Target: glutamate mutase subunit S from Streptomycetaceae (possibly one domain of it): MAGLATPRRRIVLSTVSSDSHTWNLVFLQLLLEESGYQVTNLGPCVPDSEVIEAVREIRPFAVVISSVNGHGHLDGARLVRALRADRDPGVAGVLAVIGGKLGIHGTGNAELAAELSAAGFDAVLGEVAEPARALRLALDRAAPAGVAA
Binder: the starting minibinder, 93 residues: SVADDYELLSKTPDRYEYRHKKTGKPFTAEFPRNEKGGIKAGVVTFEGQEVYLPKEDDPKAKERNSGLNNWSPELKDALRVAREAFPEALAQQ

Folding the sequences together gives this model.
Amino acid sequence: MAGLATPRRRIVLSTVSSDSHTWNLVFLQLLLEESGYQVTNLGPCVPDSEVIEAVREIRPFAVVISSVNGHGHLDGARLVRALRADRDPGVAGVLAVIGGKLGIHGTGNAELAAELSAAGFDAVLGEVAEPARALRLALDRAAPAGVAA
Amino acid sequence: SVADDYELLSKTPDRYEYRHKKTGKPFTAEFPRNEKGGIKAGVVTFEGQEVYLPKEDDPKAKERNSGLNNWSPELKDALRVAREAFPEALAQQ
């Protein structure tokens, strides 16, 4: 069956437990799919345990966390620490990216981004002019050479 | 562009109806504007499937979009067409 789809890299896309925004999740999913990823979208208001179980079950190339409610720093740090503490090496080692509005006050997120990186995120995409493009570039850089997204 | 596969059947300021050129199947995109011309939320509908798209935090979004991972490829294409038709809705990605 030479015409069957080549396995695509999988993304678990989610928010944090306090974030109910859907708009960004829907269009991020479409963007990631256009970039060649297979996306499992967990939706808004996702508990940490649900994210962790999705990573365990799916074994994604990356988990991408979107937060636009201003609580991304606190909720994101809690989530990624739990991921990294998991006894399963496939969960603990998953490529983890967070982006969006990370703090309540919005701008000036350099210190918060450093804290999220220290907590375990591999990429932290704060408020930038083109956040969807920044996400695509960050994921493309993490991909092994010669493998289509 | 996937939009080339669709034709616009009707258009009001807040509501566009499309039809896929090959299958004849319609979808609608509704993005009501407030008195200042801003969009606060929209809905894309295809064959009984609805995608609710609030721009701001809306605690009811999870309930309204409970089928997120079961969206058909055709509904996703409808969303891509709507994205092109309402570029202001995407300015905050």

The structures and the verdicts on binding below were all computed from predicted models; none was measured.

## Round 1: Arg83 to Trp

The mutation Arg83 to Trp yielded a binder predicted to grip the target about as firmly as the starting design, so the start remained the working design. Residue 83 sits on the binder's helix. Arg83 packed on the target's Phe27 and formed a salt bridge with its Glu34. Trp83 gave up that charge pair and packed on Trp23 and Phe27 instead. Nearby, the binder's Phe86 gained contact with Trp23 while Phe31 and Ala89 lost theirs. The added aromatic contact may have roughly paid for the lost salt bridge.

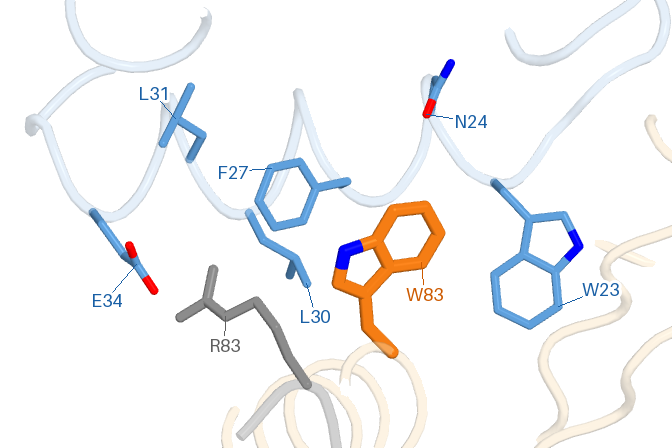
Arg83 to Trp, with the old side chain in gray, the new one in orange and target residues, including Trp23, Phe27 and Glu34, in blue. Only one of the repeated predictions is pictured each time, with dashes for its possible hydrogen bonds; the text goes by what most predictions agree on, which may be fewer bonds.

## Round 2: Pro87 to Phe

Introducing Phe in place of Pro87 was predicted to raise the binder's affinity for the target, and the mutation was carried forward. Position 87 lies further along the same helix. Pro87 had no steady contact with the target, whereas Phe87 packed on Trp23 and Phe27. The binder's Phe31 and Ala89 lost their contacts with Trp23. A likely reason for the gain is that a large aromatic side chain suits a patch of target surface that is itself aromatic.

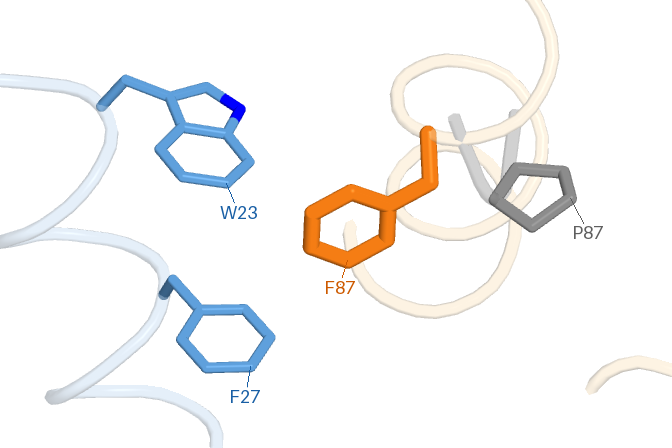
Pro87 to Phe, drawn with the target's Trp23 and Phe27.

## Round 3: Phe87 to Met

With Phe87 to Met assessed, the binder was predicted to perform much like the working design, which stayed as it was. Met87 lost the packing on Trp23 and Phe27 and made no steady contact of its own. Elsewhere, the binder's Lys55 picked up contact with Trp23, but Lys76 no longer packed on Glu33 and Arg83 lost its salt bridge with Glu34. On these contacts alone a weaker result would have seemed natural, so they don't explain why the prediction held level.

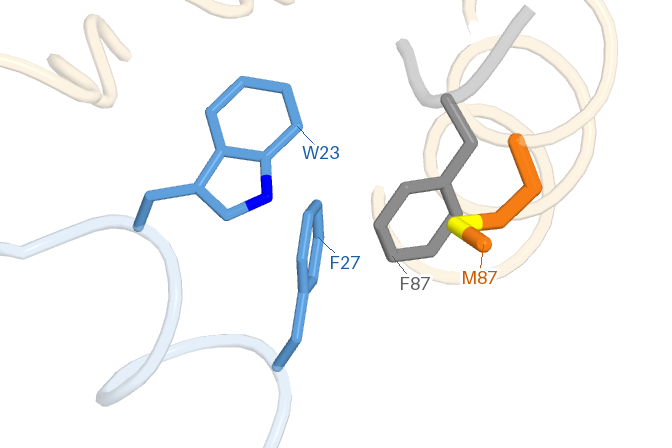
Phe87 to Met, drawn with the target's Trp23 and Phe27.

## Round 4: Asn69 to Asp with Phe86 to Tyr

The variant carrying both Asn69 to Asp and Phe86 to Tyr was dropped: it was predicted to bind the target far worse. In the working design, Asn69, on a loop, packed on the target's Thr40 and Asn41, and its side chain hydrogen-bonded to the backbone of Asn41. Phe86, on the helix, packed on Trp23. With both mutations in place, the model no longer settled on a trustworthy placement against the target, so there are no new contacts to read. Asp brings a negative charge where Asn was neutral, which may have hurt, but the two changes were never separated.

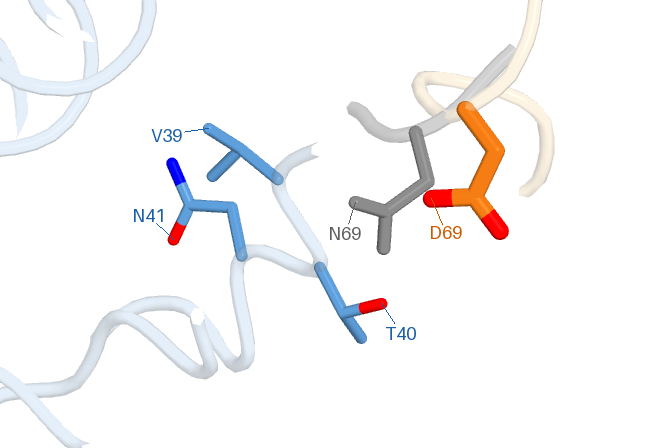
Asn69 to Asp, drawn with the target's Val39, Thr40 and Asn41.

## Round 5: Leu68 to Glu

Predicted change in binding for Leu68 to Glu: a large decrease. The working design was kept. Leu68 sits on the loop beside Asn69 and packed on the target's Asn41. Once Glu replaced it, the prediction gave no dependable arrangement of the two proteins. The probable problem is the exchange of a greasy side chain for a negatively charged one at a position that had been making packing contact.

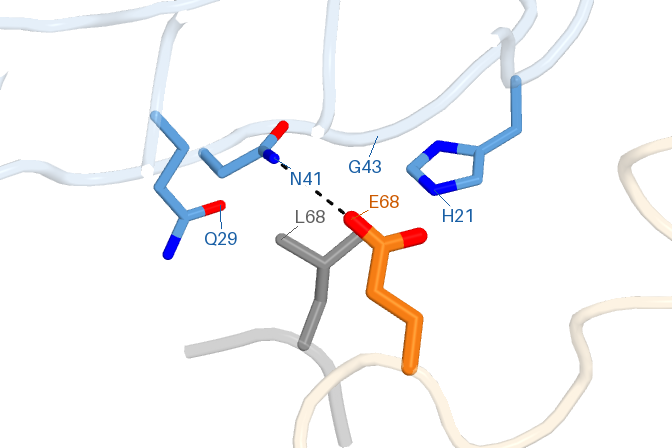
Leu68 to Glu, drawn with the target's His21, Gln29, Asn41 and Gly43.

## Round 6: Asp57 to Ser

Against the target, the Asp57 to Ser variant was predicted to perform on par with the working design, which did not change. Asp57, on a loop, hydrogen-bonded to the target's Ser20 and His21, but it also lay close to Asp19, which carries the same negative charge. Ser57 kept only a hydrogen bond from its backbone to His21. Relief from the like charge may have offset the lost side-chain hydrogen bonds.

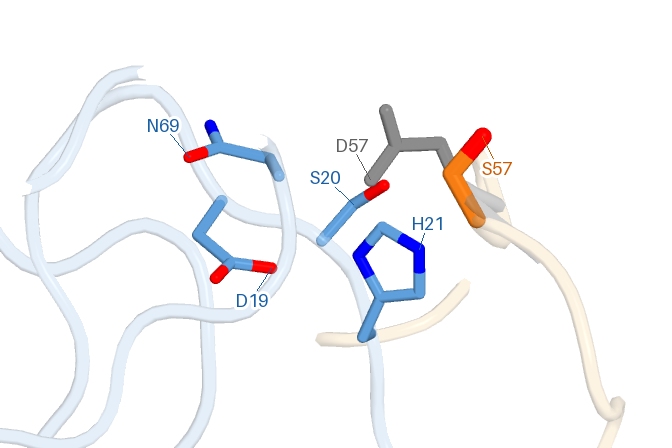
Asp57 to Ser, drawn with the target's Asp19, Ser20 and His21.

## Round 7: Arg80 to Tyr

The mutation Arg80 to Tyr yielded a binder predicted to grip the target far less firmly than the working design, and it was discarded. Arg80, on the helix, packed on the target's Leu30 and Glu34 and formed salt bridges with both Glu33 and Glu34. With Tyr80, no reliable complex emerged from the modelling. Tyr has no positive charge to pair with two acidic residues, which probably accounts for much of the loss.

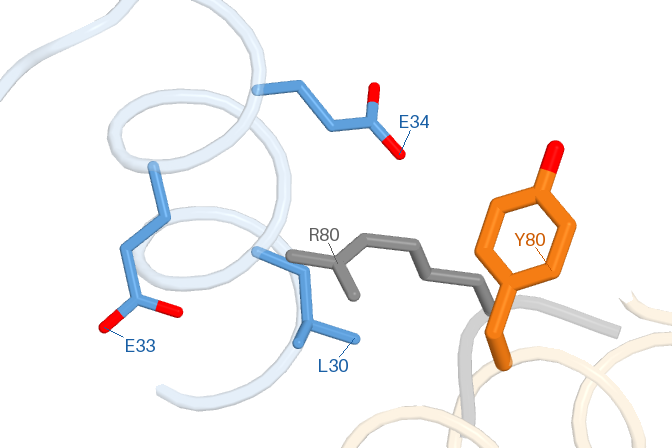
Arg80 to Tyr, drawn with the target's Leu30, Glu33 and Glu34.

## Round 8: Lys55 to Tyr

Introducing Tyr in place of Lys55 was predicted to raise the binder's affinity for the target, and the mutation joined the working design. Lys55, on a loop, had only come near the target's His21. Tyr55 packed on Trp23 and hydrogen-bonded to His21 through its backbone. The binder's Leu90 also gained contact with Trp23, and Lys62 with Cys45. In exchange, Asp57 lost its hydrogen bond to His21, Lys76 its packing on Glu33, and Arg83 its salt bridge with Glu34. The aromatic ring's contact with Trp23 is a plausible source of the improvement.

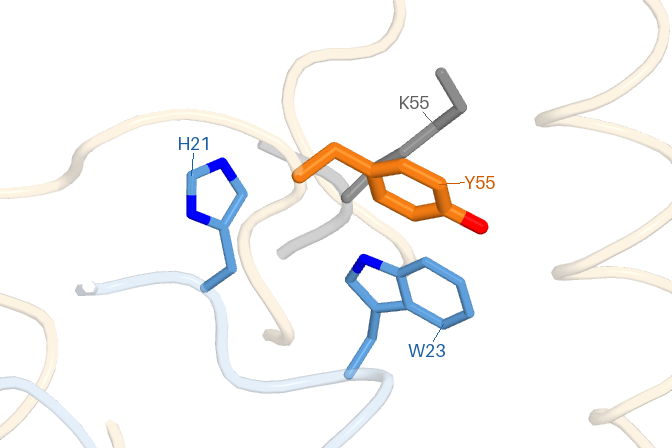
Lys55 to Tyr, drawn with the target's His21 and Trp23.

## Round 9: Leu53 to Pro with Phe87 to Met

With Leu53 to Pro and Phe87 to Met assessed together, the binder was predicted to fall far below the working design, which was retained. Leu53, on a strand, packed on the target's Thr22, Trp23 and Val26; Pro53 kept the first two and lost Val26. Met87 again made no steady contact. The whole binder shifted on the target, and hydrogen bonds from the backbones of Tyr55 to His21 and Asp58 to Ser20 disappeared. Phe87 to Met alone had held level in an earlier background, so suspicion falls on Pro53, or on the combination, without settling the matter.

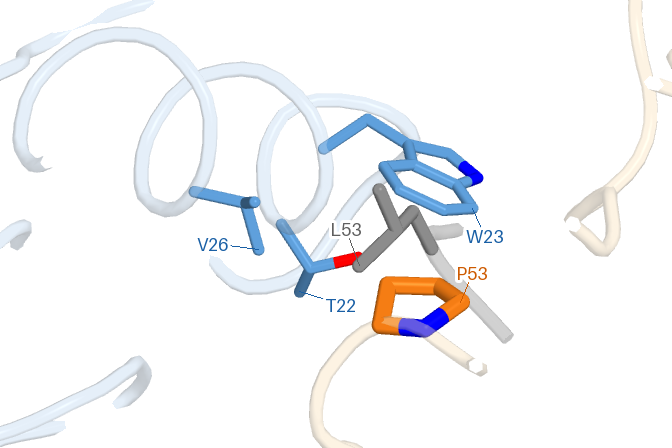
Leu53 to Pro, drawn with the target's Thr22, Trp23 and Val26.

## Round 10: Phe87 to Asp

The Phe87 to Asp variant brought no predicted gain and no predicted loss, so the working design stood. Asp87 gave up the packing on Trp23 and made no steady contact. Around it, the binder's Phe31 and Ile39 gained contact with Trp23 and Asn65 formed a hydrogen bond to Thr22, while Leu53 lost Trp23 and Lys62 lost Pro44 and Cys45. Neighbors taking over at Trp23 may explain why the prediction barely moved.

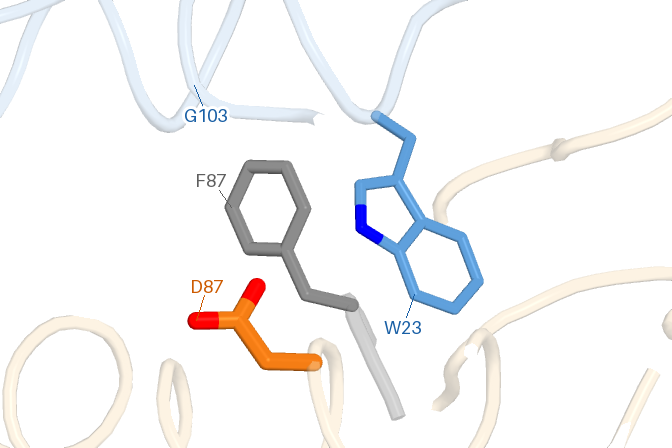
Phe87 to Asp, drawn with the target's Trp23 and Gly103.

## Round 11: Tyr55 to His

Predicted change in binding for Tyr55 to His: essentially none. Tyr55 stayed in the working design. His55 only skirted the target's His21 and Trp23, without the packing or the backbone hydrogen bond that Tyr55 had made. The binder's Lys62 also lost Pro44 and Cys45, and Phe87 lost Trp23. Nothing gained in the contacts accounts for the level result.

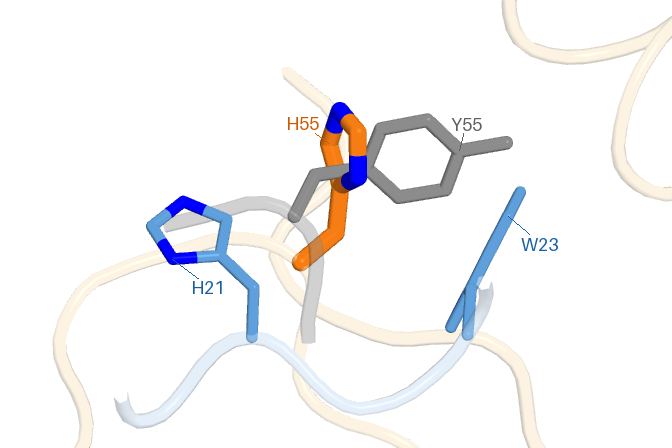
Tyr55 to His, drawn with the target's His21 and Trp23.

## Round 12: Glu56 to Arg

Against the target, the Glu56 to Arg variant was predicted to perform about as well as the working design, which carried on unchanged. Glu56, on a loop, had only approached the target's Ser20 and His21; Arg56 packed on His21. The binder's Phe31 and Ile39 gained contact with Trp23, but Leu53 stopped packing there, and the backbone hydrogen bonds from Tyr55 to His21 and Asp58 to Ser20 were lost. The new contact and these losses may simply have balanced.

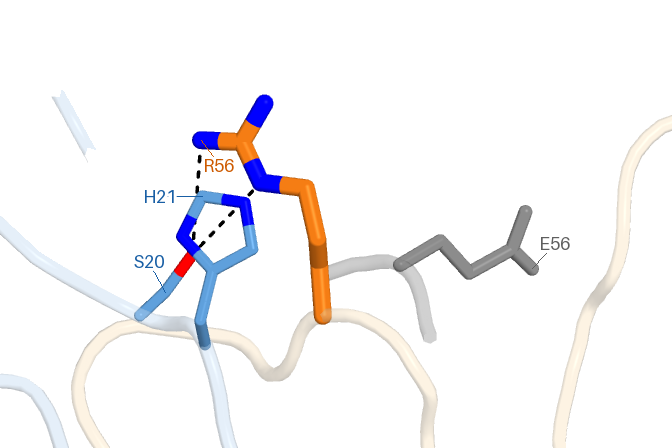
Glu56 to Arg, with the old binder laid onto the new pose, drawn with the target's Ser20 and His21.

## Round 13: Asn69 to Tyr

The mutation Asn69 to Tyr yielded a binder predicted to grip the target less firmly than the working design, and it was set aside. The side chain of Asn69 had hydrogen-bonded to the backbone of the target's Asn41. Tyr69 lost that bond, though it packed on Val26, Asn41 and Gly43 and hydrogen-bonded to Gln29 through its backbone. Farther away, Phe87 and Leu90 lost contact with Trp23. The bulkier residue's extra packing apparently did not compensate for what was lost.

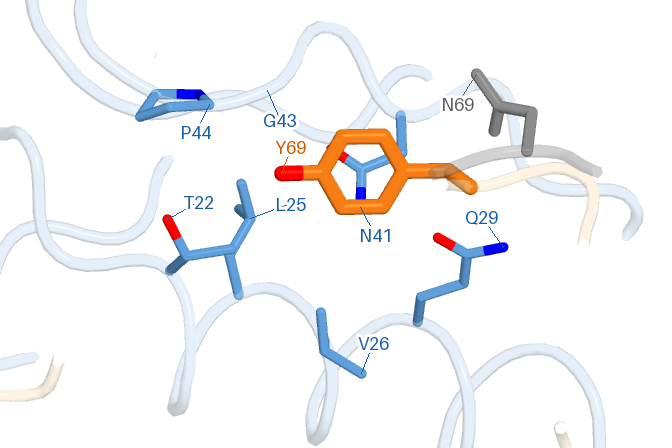
Asn69 to Tyr, drawn with the target's Val26, Gln29, Asn41 and Gly43 among others.

## Round 14: Pro54 to Ser

Introducing Ser in place of Pro54 was predicted to raise the binder's affinity for the target, and the mutation was carried forward. Pro54, on the strand beside Leu53, shared a backbone-to-backbone hydrogen bond with the target's Thr22. Ser54 kept that link, added another with Trp23, and used its side chain to hydrogen-bond to the backbones of Ser20 and Thr22. The binder's Leu53 and Phe87 also gained contact with Phe27, while Lys62 lost a salt bridge with Glu50 and Leu90 lost Trp23. Ser offers a hydroxyl and a backbone N-H, both of which Pro lacks, and that fits the richer hydrogen bonding.

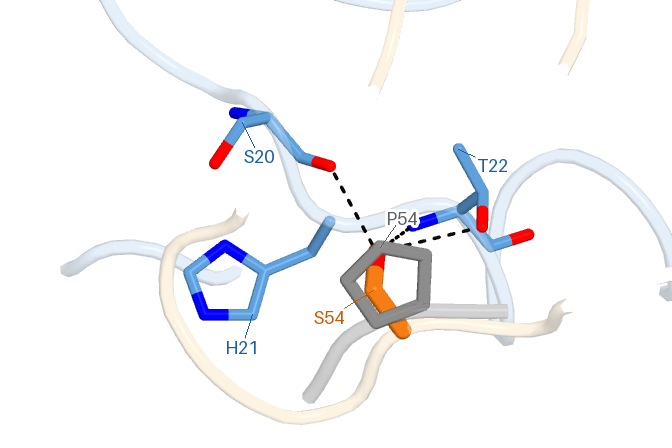
Pro54 to Ser, drawn with the target's Ser20, His21 and Thr22.

## Round 15: Gly38 to Glu with Asn65 to Ala

With Gly38 to Glu and Asn65 to Ala assessed together, the binder was predicted to perform like the working design, which was left alone. Both positions are on loops. Neither Gly38 nor Glu38 made steady contact with the target. Asn65 had packed on Thr22, while the smaller Ala65 packed on Pro44. One modest contact replaced another, which may be why little changed, though the pair was not tested apart.

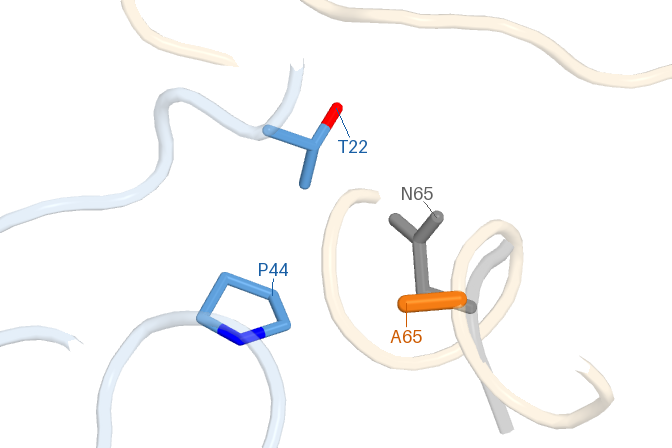
Asn65 to Ala, drawn with the target's Thr22 and Pro44.

## Round 16: Tyr55 to Phe

The Tyr55 to Phe variant showed no gain and no loss in predicted binding, so Tyr55 remained. Phe55 kept both the packing on Trp23 and the backbone hydrogen bond to His21. Other contacts at Trp23 were reshuffled: the binder's Leu90 gained one, while Phe86, Phe87 and the backbone of Ser54 each lost one. Since the two residues differ only by a hydroxyl, the aromatic ring seems to matter more here than that polar group.

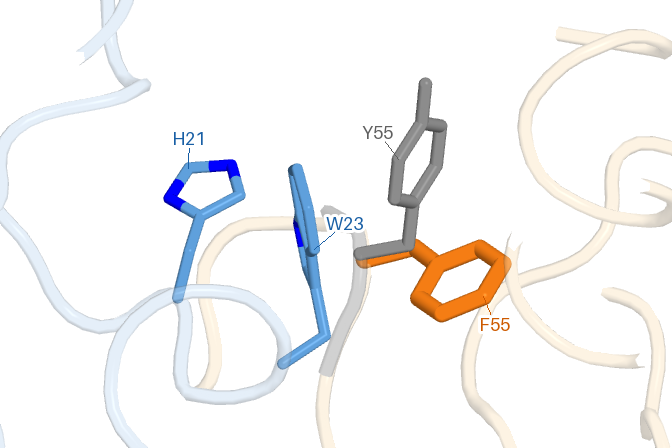
Tyr55 to Phe, drawn with the target's His21 and Trp23.

## Round 17: Leu68 to Tyr with Arg83 to Phe

Predicted change in binding for Leu68 to Tyr together with Arg83 to Phe: a large increase. Both mutations entered the working design. Leu68 had packed only on the target's Asn41; Tyr68 packed on Val26, Asn41, Gly43 and Pro44, and its backbone hydrogen-bonded to Gln29. Arg83 had packed on Phe27 and paired with Glu34; Phe83 gave up the salt bridge and packed on Trp23, Val26, Phe27 and Leu30. Some contacts went missing, among them the backbone hydrogen bond from Tyr55 to His21. Broader aromatic packing at both sites probably drove the gain, but the share owed to each is unknown.

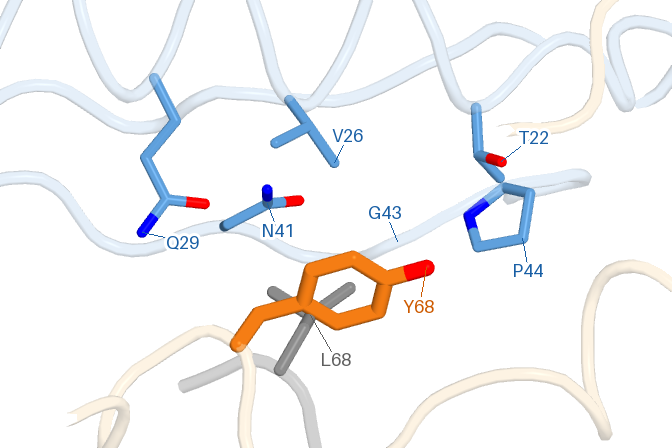
Leu68 to Tyr, drawn with the target's Val26, Gln29, Asn41, Gly43 and Pro44 among others.

## Round 18: Lys62 to Gly

Against the target, the Lys62 to Gly variant was predicted to perform on par with the working design, and it was not adopted. Lys62, on a loop, hydrogen-bonded through its side chain to the backbone of the target's Pro44 and packed on Cys45. Gly62, with no side chain, merely came close to Pro44. The binder's Ser54 gained a hydrogen bond to Thr22, which may have softened the loss.

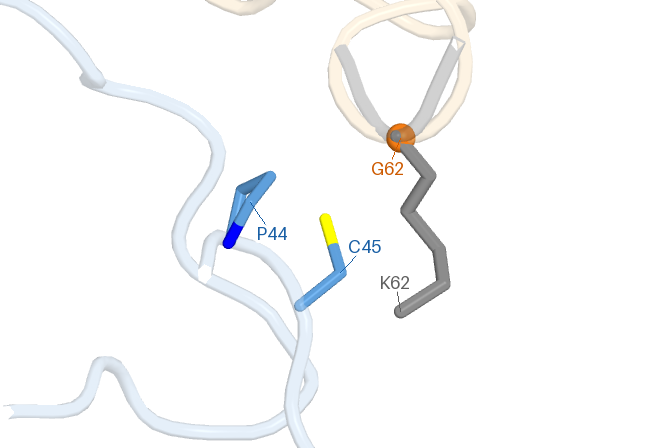
Lys62 to Gly, drawn with the target's Pro44 and Cys45.

## The final design

The best design was the one that emerged from round 17, carrying Ser54, Tyr55, Tyr68, Phe83 and Phe87. It was predicted to bind far better than the start, with a confidently modelled interface.

Final binder: SVADDYELLSKTPDRYEYRHKKTGKPFTAEFPRNEKGGIKAGVVTFEGQEVYLSYEDDPKAKERNSGYNNWSPELKDALRVAFEAFFEALAQQ

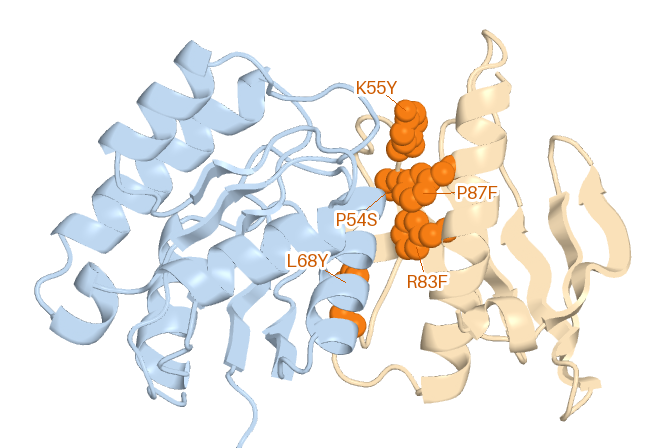
The whole final complex, with the target in pale blue, the binder in pale orange and the side chains that differ from the start as orange spheres.

## What this target wants from a binder

The predictions favor a binder that surrounds the target's Trp23 and Phe27 with aromatic and greasy side chains. In the final model, Leu53, Tyr55, Phe83, Phe86 and Phe87 all touch Trp23. At position 55, an aromatic ring is a sound choice: Tyr improved on Lys, and Phe and His held level with Tyr. At 87, Phe improved on Pro, yet Met and Asp cost little, so it is a preference rather than a requirement. At 83, Trp was no better than Arg, while Phe was part of a large gain shared with Tyr68.

The helix should also keep its positive charge facing Glu33 and Glu34. Arg80 looks essential, since Tyr there was predicted to be ruinous. Lys76 also pairs with Glu33 but was never mutated.

Near Asn41, the predictions favor Asn at 69, whose side chain reaches the target's backbone; Tyr was worse, and Asp failed alongside a second mutation. Position 68 suits a packing side chain, with Tyr the most promising and Glu to be avoided. On the strand, Ser54 provides hydrogen bonds that Pro could not, and Pro at 53 is best avoided, though it was tried only with another mutation.

Positions 56, 57 and 62 tolerated the changes tried, as did 38 and 65 when changed together, which makes them reasonable places to adjust other properties.